# Shaping a nanobody for the pilot lipoprotein GspS

How can a binder grip a surface where charged and greasy side chains sit side by side? The site on GspS, a type II secretion system pilot lipoprotein from Enterobacterales, is largely helical and mixes acids, bases, polar groups and leucines. Burying nonpolar surface is generally favorable, while burying a polar group is costly unless it finds a partner.

Target sequence: MRKNAWLFPLLLLVGCQQTVNKAPVPTASEQIKQLSALVAGSHYLQQQCKMNDIPDEDILLETALNSARNRGWDTTVPAYQVLAEQSQFRYNAILMDEGRENAAECSHLQLLLIDFLPAVRSNKGRL

Starting nanobody (VHH): QVQLVESGGGLVQPGRSLRLSCAASGYIFKNYRIAWYRQAPGKQRELVASISILSKTDYADSVKGRFTISRDNGKNTVYLQMNSLKPEDTAVYYCNVPDLSYWGQGTQVTVSS

Structure prediction before any mutation:
Amino acid sequence: MRKNAWLFPLLLLVGCQQTVNKAPVPTASEQIKQLSALVAGSHYLQQQCKMNDIPDEDILLETALNSARNRGWDTTVPAYQVLAEQSQFRYNAILMDEGRENAAECSHLQLLLIDFLPAVRSNKGRL
Amino acid sequence: QVQLVESGGGLVQPGRSLRLSCAASGYIFKNYRIAWYRQAPGKQRELVASISILSKTDYADSVKGRFTISRDNGKNTVYLQMNSLKPEDTAVYYCNVPDLSYWGQGTQVTVSS
């Protein structure tokens, strides 16, 4: 009756009327990959870039787990038992690839982790 | 769904020891900080001890040197070894996962002559 999708530029969001707010939940393996990268990168900043406002790895792990739960991920499944080990593995990989106290990597990680570091810093001093 | 079950409480004389256990269902202990709290009658619940994901321990000043927290991730169990018990240690002791707000039902410890 109407050729109307064209006259709905204000309704170009018609395709967005699907409730697609929910991103697909990644696999547990991909979740661990993402979280361990956040922890390892923050660990490098703390240890190798001497950023004292970044807490120790215990708090990094807790913050990553809190972030996962806030995304709706189930952190109680068996796949999560490897998170600390995978985080250490990735930290060592950064050391192997970039070396210790690498200023360019310090700058790169600060930008890459810009959304994660505020949560990490707000948990500093937590015991 | 995770449940925490405390055990090992009882009535003991001052100077004696007790060992509390906290067992969990599921795969939670390895990835979480675990804490012991206590609440004496008429008092606020207070932190007694905690053990971090990487097994760093922390204690309330009133129990340092007398109490030891430990974990066995293979058994999903956290322990509180309580030595040199005093009447002031009388309380209900609770196991807790702070980040998940999971609490056990508590176990009574009474230290009395």
């Amino acid at each position: 009756m109407r050729k109307n999708a064209w006259l709905f530029p204000l309704l170009l969001l018609v395709g967005c009327q699907q409730t697609v707010n929910k991103a697909p939940v990644p696999t547990a393996s991909e979740q661990i990959k993402q979280l361990s990268a956040l922890v390892a990168g923050s660990h490098y900043l703390q240890q190798q870039c001497k950023m004292n406002d970044i807490p120790d790895e215990d708090i990094l792990l807790e913050t990553a787990l809190n972030s996962a739960r806030n995304r709706g991920w189930d952190t109680t499944v068996p796949a999560y038992q490897v998170l600390a080990e995978q985080s250490q593995f990735r930290y060592n990989a950064i050391l192997m690839d970039e070396g210790r106290e690498n200023a360019a990597e310090c700058s790169h990680l600060q930008l890459l982790l810009i959304d994660f570091l505020p949560a990490v810093r707000s948990n500093k001093g937590r015991l | 769904q995770v449940q925490l079950v405390e055990s090992g409480g009882g009535l003991v004389q001052p100077g004696r020891s007790l060992r509390l256990s906290c067992a969990a269902s599921g795969y939670i202990f390895k990835n979480y900080r675990i804490a012991w709290y206590r609440q004496a009658p008429g008092k606020q619940r207070e932190l007694v001890a905690s053990i971090s994901i990487l097994s760093k321990t922390d204690y309330a000043d009133s129990v340092k040197g007398r109490f030891t927290i430990s974990r066995d991730n293979g058994k999903n169990t956290v322990y509180l070894q309580m030595n040199s018990l005093k009447p002031e240690d009388t309380a209900v002791y609770y196991c807790n996962v702070p980040d998940l707000s999971y609490w056990g039902q508590g176990t009574q410890v009474t230290v009395s002559s």

Every structure and binding effect here is computed, and none is measured at the bench. Numbering runs sequentially along each chain, not by an antibody scheme. Substitutions are always in the binder, and each mutant is built on and compared with the running best, initially the starting design.

## L54Q

Q: Does L54Q improve predicted binding?

A: No, it is a large regression. Binder Leu54, in CDR2, rests against target Glu57, Asp58 and Leu61, and the mutant has no reliable pose. A polar amide probably suits this contact less well than leucine's hydrocarbon.

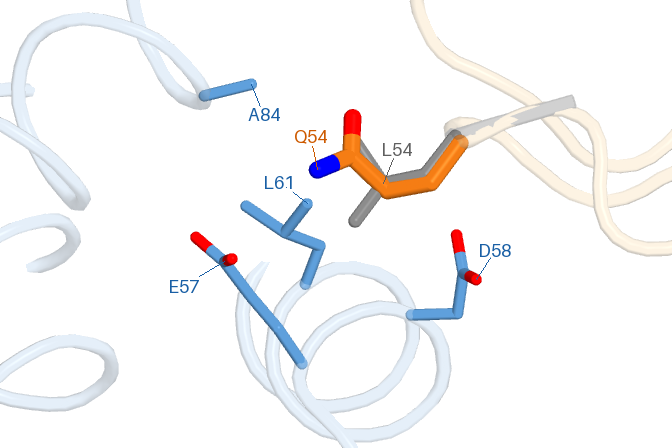
L54Q beside target Glu57, Asp58 and Leu61, with the old side chain gray, the new one orange and target residues blue. These views use one predicted model apiece and draw its polar contacts as dashes; some don't hold up in repeat predictions, and the text doesn't count them.

## I53K

Q: Does I53K cost any predicted binding?

A: Yes, a great deal. Binder Ile53, in CDR2, lies against target Leu61 and Glu62, its backbone hydrogen-bonding to target Asp58. The lysine mutant cannot be placed confidently, suggesting that nonpolar fit matters here despite the nearby acids.

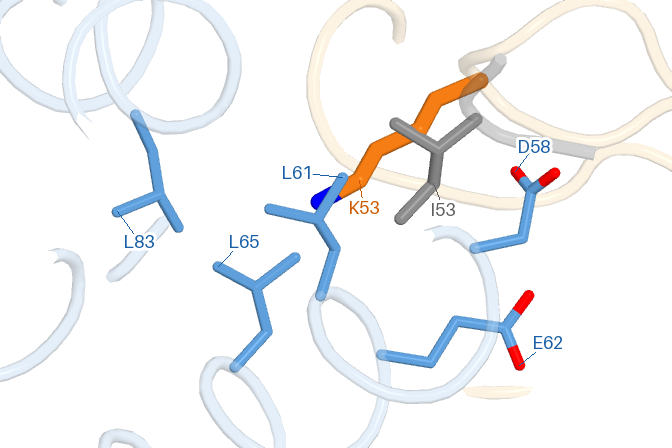
I53K laid onto the earlier pose, near target Asp58, Leu61 and Glu62.

## S52Y

Q: Assume S52Y is introduced. Is binding predicted to drop?

A: No, it is predicted to rise. In CDR2, tyrosine gives up serine's hydrogen bond to target Asp58 but still touches that residue, reaches Ile59 and bonds to the Gly125 backbone. Its reach may outweigh binder Arg33 losing contact with target Leu127. S52Y joins the running best.

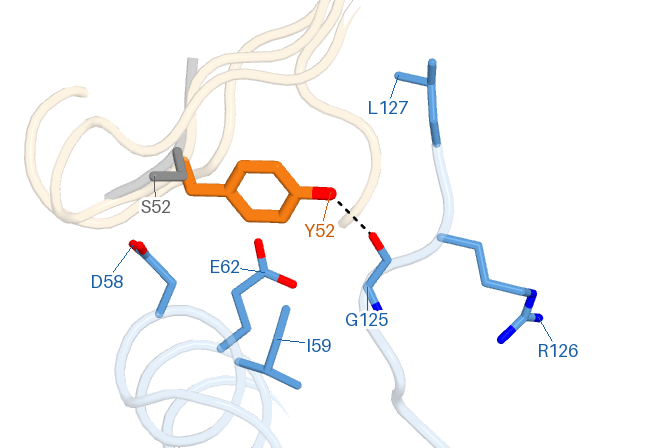
S52Y near target Asp58, Ile59 and Gly125.

## D58N

Q: Would D58N help or hurt the modelled interaction?

A: Help. The binder's own Asp58, in CDR2, leans on target Leu127, which asparagine only grazes. Binder Arg33 now contacts Leu127 and hydrogen-bonds to its backbone. Shedding a negative charge near an acidic surface may also contribute. D58N is carried forward.

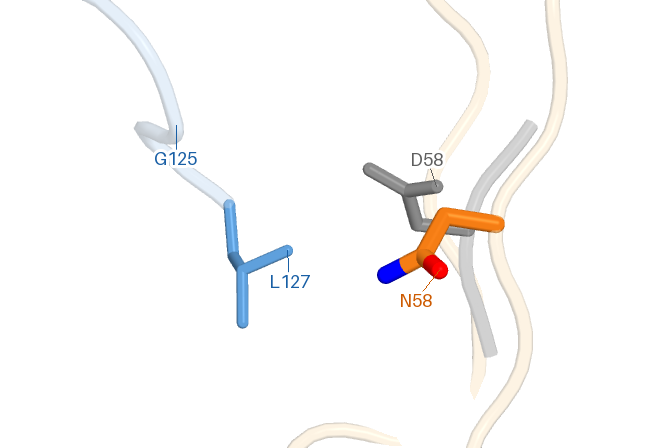
D58N near target Gly125 and Leu127.

## K56N

Q: Is K56N a predicted improvement?

A: No, it is neither better nor worse. This CDR2 position trades a salt bridge with target Asp56 for a hydrogen bond to target Asp58, apparently an even exchange. The binder keeps Lys56.

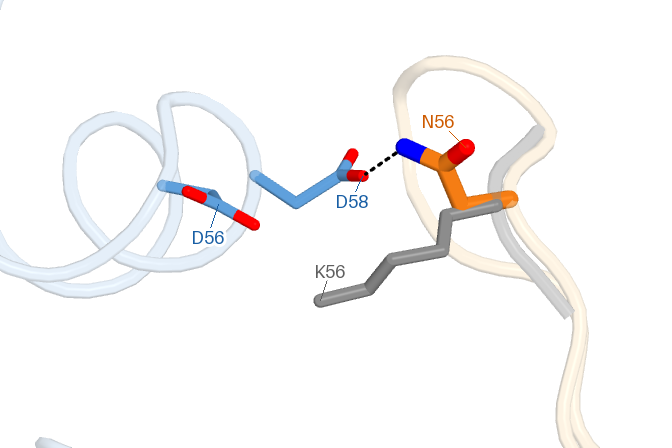
K56N near target Asp56 and Asp58.

## K30R

Q: Is there a predicted cost to K30R?

A: No, binding holds. Binder Lys30, in CDR1, hydrogen-bonds to the backbone of target Gln81, whereas arginine simply rests against that residue. Either long, basic side chain seems acceptable, and lysine stays.

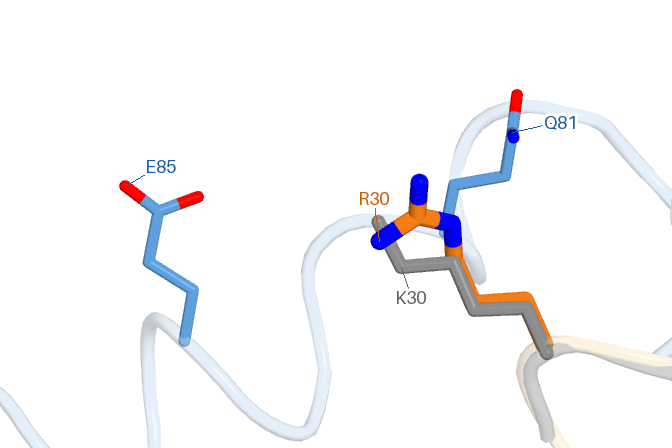
K30R near target Gln81 and Glu85.

## Y27A + L54N

Q: Suppose Y27A and L54N are introduced together. Is binding predicted to drop?

A: Yes, steeply, and no dependable pose emerges. Binder Tyr27, in CDR1, only brushes target Thr76 and Gln81, while binder Leu54 sits firmly against target Glu57, Asp58 and Leu61. The L54Q result makes L54N the likelier cause, but the pair does not separate them.

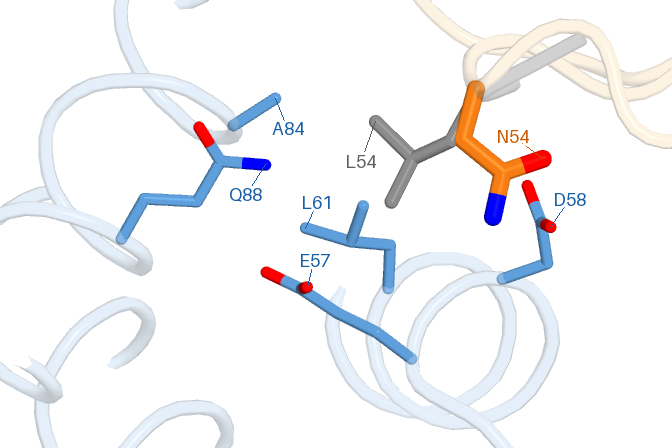
L54N laid onto the earlier pose, near target Glu57, Asp58 and Leu61.

## R33K

Q: Is R33K expected to help or hurt?

A: Hurt, badly. Lysine at this CDR1 position keeps the salt bridge to target Glu62 but loses arginine's packing against it and the hydrogen bond to the target's Leu127 backbone. The bridge from binder Asp99 to target Arg126 also goes. Charge alone seems insufficient without arginine's broad, flat guanidinium group.

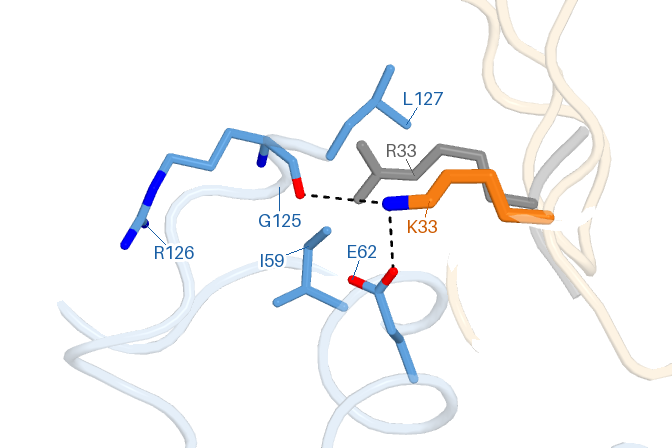
R33K near target Glu62, Arg126 and Leu127.

## Y32R

Q: Does Y32R represent a gain in predicted binding?

A: No, a regression. Binder Tyr32, in CDR1, lies against target Arg69 and hydrogen-bonds to it and Thr75. Arginine keeps the Thr75 bond but brings a positive charge close to Arg69, where repulsion is plausible.

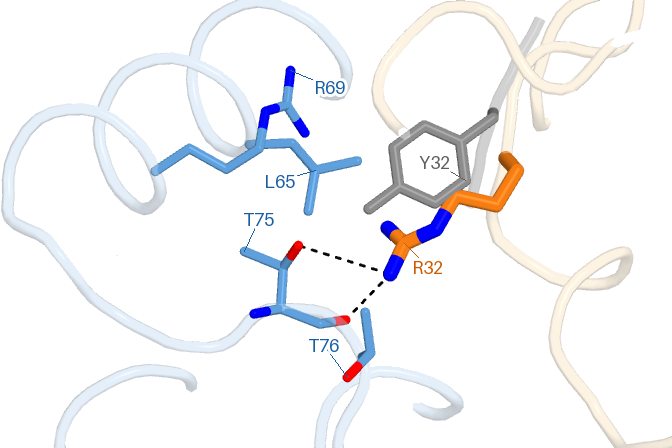
Y32R near target Leu65, Arg69 and Thr75.

## K56N + D99Q

Q: Does K56N + D99Q cost anything in modelled binding?

A: No, it holds. Binder Asn56 again bonds to target Asp58. In CDR3, Asp99 bridges to target Arg126 but sits near the like-charged Glu62; glutamine instead hydrogen-bonds to the Glu62 backbone and Asn66. Binder Arg33 loses its bonds to the target's Arg126 and Leu127 backbone, so gains and losses may cancel. Neither substitution is kept.

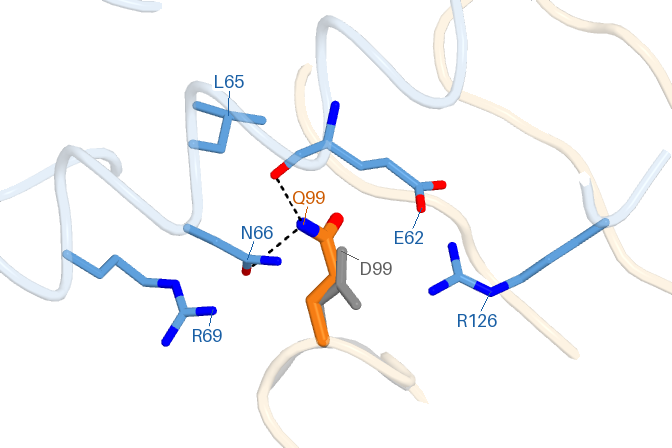
D99Q near target Glu62, Asn66 and Arg126.

## Y27R

Q: With Y27R in place, is binding predicted to drop?

A: No, it is predicted to stay level. Binder Tyr27 only skims target Thr76 and Gln81, and arginine skims Thr76, so little seems at stake, although binder Tyr32 loses its bond to target Arg69. Tyr27 stays.

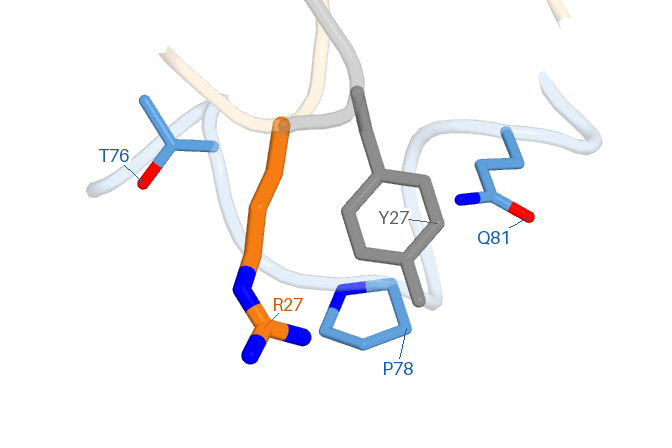
Y27R near target Thr76, Pro78 and Gln81.

## L100Q

Q: Would L100Q help or hurt predicted binding?

A: Hurt. Binder Leu100, in CDR3, nestles against target Arg69, while glutamine makes only glancing contact with it and Asn66. Binder Tyr32 also loses its bond to target Thr75. Leucine probably fits the arginine's hydrocarbon stem better.

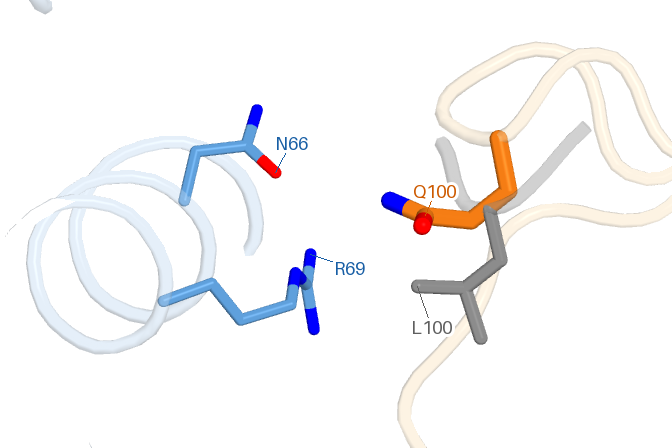
L100Q near target Asn66 and Arg69.

## N31V + D99Q

Q: Does N31V + D99Q improve computed binding?

A: Yes, it is an improvement. In CDR1, Val31 replaces a hydrogen bond to the target's Tyr80 backbone with packing against Leu65, Tyr80 and Gln81. Binder Gln99 bonds to target Glu62, Asn66 and Arg69, and binder Val2 reaches target Thr76. The level result of K56N + D99Q hints that valine matters, but neither substitution is tested alone. Both join the running best.

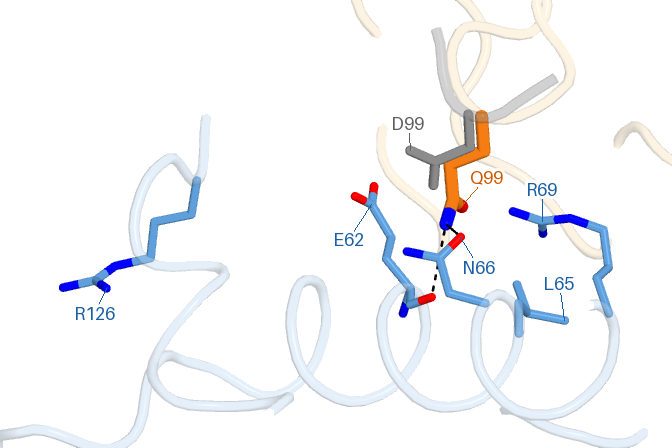
D99Q near target Glu62, Asn66 and Arg69.

## I28Q + K56N

Q: Does I28Q + K56N carry a predicted cost?

A: Yes, a large one. Binder Ile28, in CDR1, rests on target Thr76; glutamine shifts to Gln81, and binder Val2 and Tyr27 lose their packing. Binder Asn56 again swaps target Asp56 for Asp58. Because K56N is neutral on an earlier design, suspicion falls on I28Q, without proof.

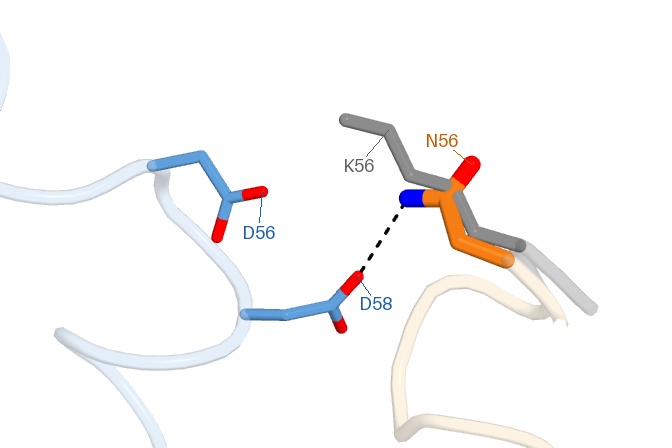
K56N near target Asp56 and Asp58.

## L100F

Q: Assume L100F is made. Is binding expected to fall?

A: Yes, sharply. Phenylalanine contacts target Thr76 instead of Arg69, binder Val2 and Ile28 lose Thr76, and binder Tyr32 loses its Arg69 bond. Taken with L100Q, this suggests that the position needs leucine's shape as well as its nonpolar character.

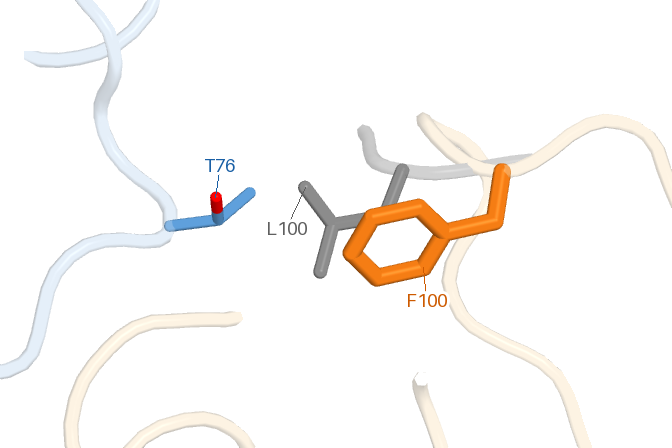
L100F near target Thr76, with the old binder laid onto the new pose.

## L54A

Q: Does L54A help or hurt in the model?

A: It hurts greatly. Alanine keeps the backbone hydrogen bond to target Asp58 but loses the packing against Glu57, Asp58 and Leu61. As alanine adds no polar group, the inference is that leucine's bulk itself matters.

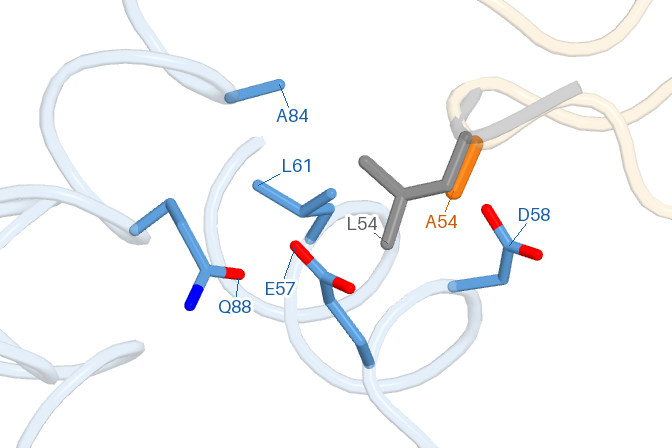
L54A near target Glu57, Asp58 and Leu61.

## V31L + Y52R

Q: Is V31L + Y52R predicted to be an improvement?

A: No, it is a severe regression, with no trustworthy pose. Binder Val31 fits against target Leu65, Tyr80 and Gln81, and binder Tyr52 now lies against target Asp58 and Leu127. Crowding by leucine, loss of the ring, or both could be responsible.

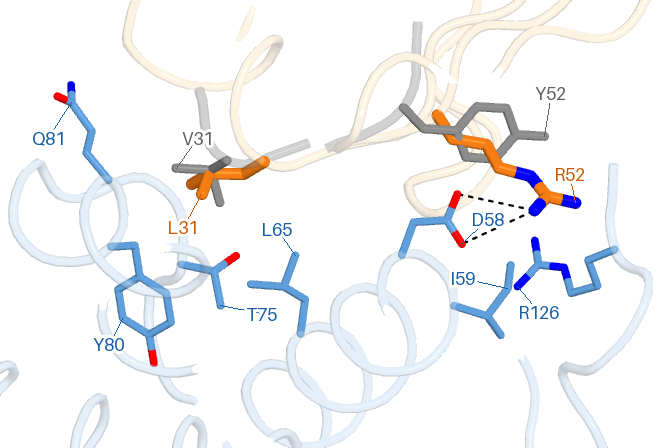
V31L + Y52R near target Asp58, Leu65, Tyr80 and Gln81.

## Q99K

Q: Does Q99K cost any computed binding?

A: Yes, much is lost, and the pose becomes uncertain. Binder Gln99 hydrogen-bonds to target Asn66 and the Glu62 backbone, and through its own backbone to Arg69. Lysine's amine cannot accept hydrogen bonds as an amide can, and Arg69 may repel it.

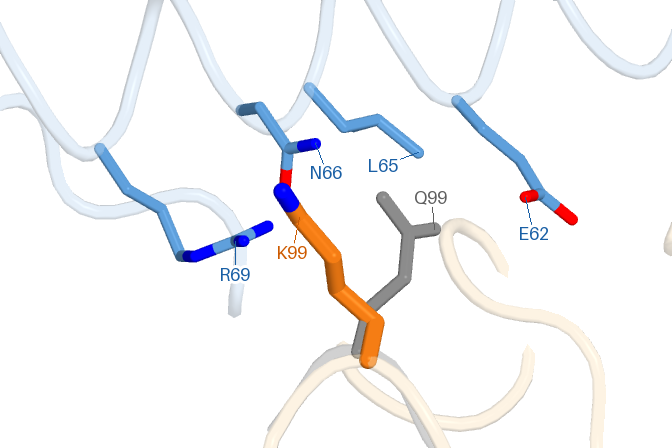
Q99K laid onto the earlier pose, near target Glu62, Asn66 and Arg69.

## R33N

Q: If R33N is introduced, is binding predicted to drop?

A: Yes, substantially. Binder Arg33's salt bridge and packing with target Glu62 shrink to a hydrogen bond, and binder Val2 and Ile28 leave target Thr76. Alongside R33K, this points to a need for both arginine's charge and its shape.

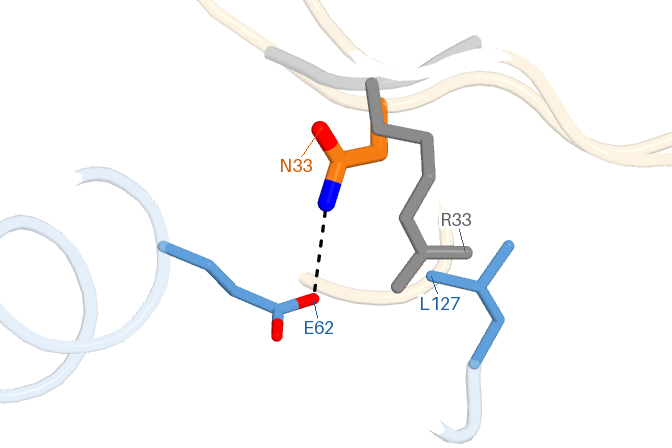
R33N near target Glu62 and Leu127.

## The resulting design

The overall best combines N31V + S52Y + D58N + D99Q. It is predicted to bind far better than the start, with a confidently modelled interface.

Final sequence: QVQLVESGGGLVQPGRSLRLSCAASGYIFKVYRIAWYRQAPGKQRELVASIYILSKTNYADSVKGRFTISRDNGKNTVYLQMNSLKPEDTAVYYCNVPQLSYWGQGTQVTVSS

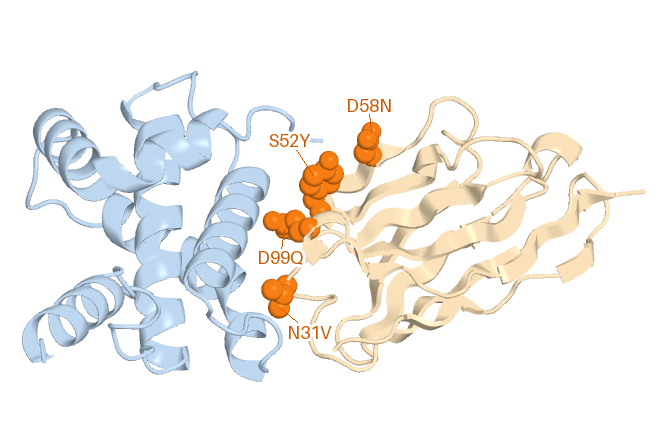
The whole final complex, with the target pale blue, the binder pale orange and side chains that differ from the start as orange spheres.

## What GspS wants from a binder

The predictions favor well-fitted nonpolar side chains along the target's helices: binder Ile53 and Leu54 against target Leu61, and binder Leu100 against target Arg69. Binder Val31 near target Leu65 and Tyr80, and binder Ile28 on target Thr76, probably belong with them, though their evidence comes from paired substitutions.

They also favor specific polar partners: binder Arg33 for target Glu62, and binder Tyr32 for target Arg69 and Thr75. Tyrosine is preferred to serine at binder position 52 and asparagine to aspartate at 58, while glutamine at 99 is favored in company with Val31. Binder positions 27, 30 and 56 each tolerate the substitution tried alone there.

The changes to avoid, by these predictions, are polar or charged groups at the nonpolar contacts, a smaller side chain at binder position 54, a bulky ring at 100, positive charge at 32 or 99, and lysine or asparagine in place of Arg33.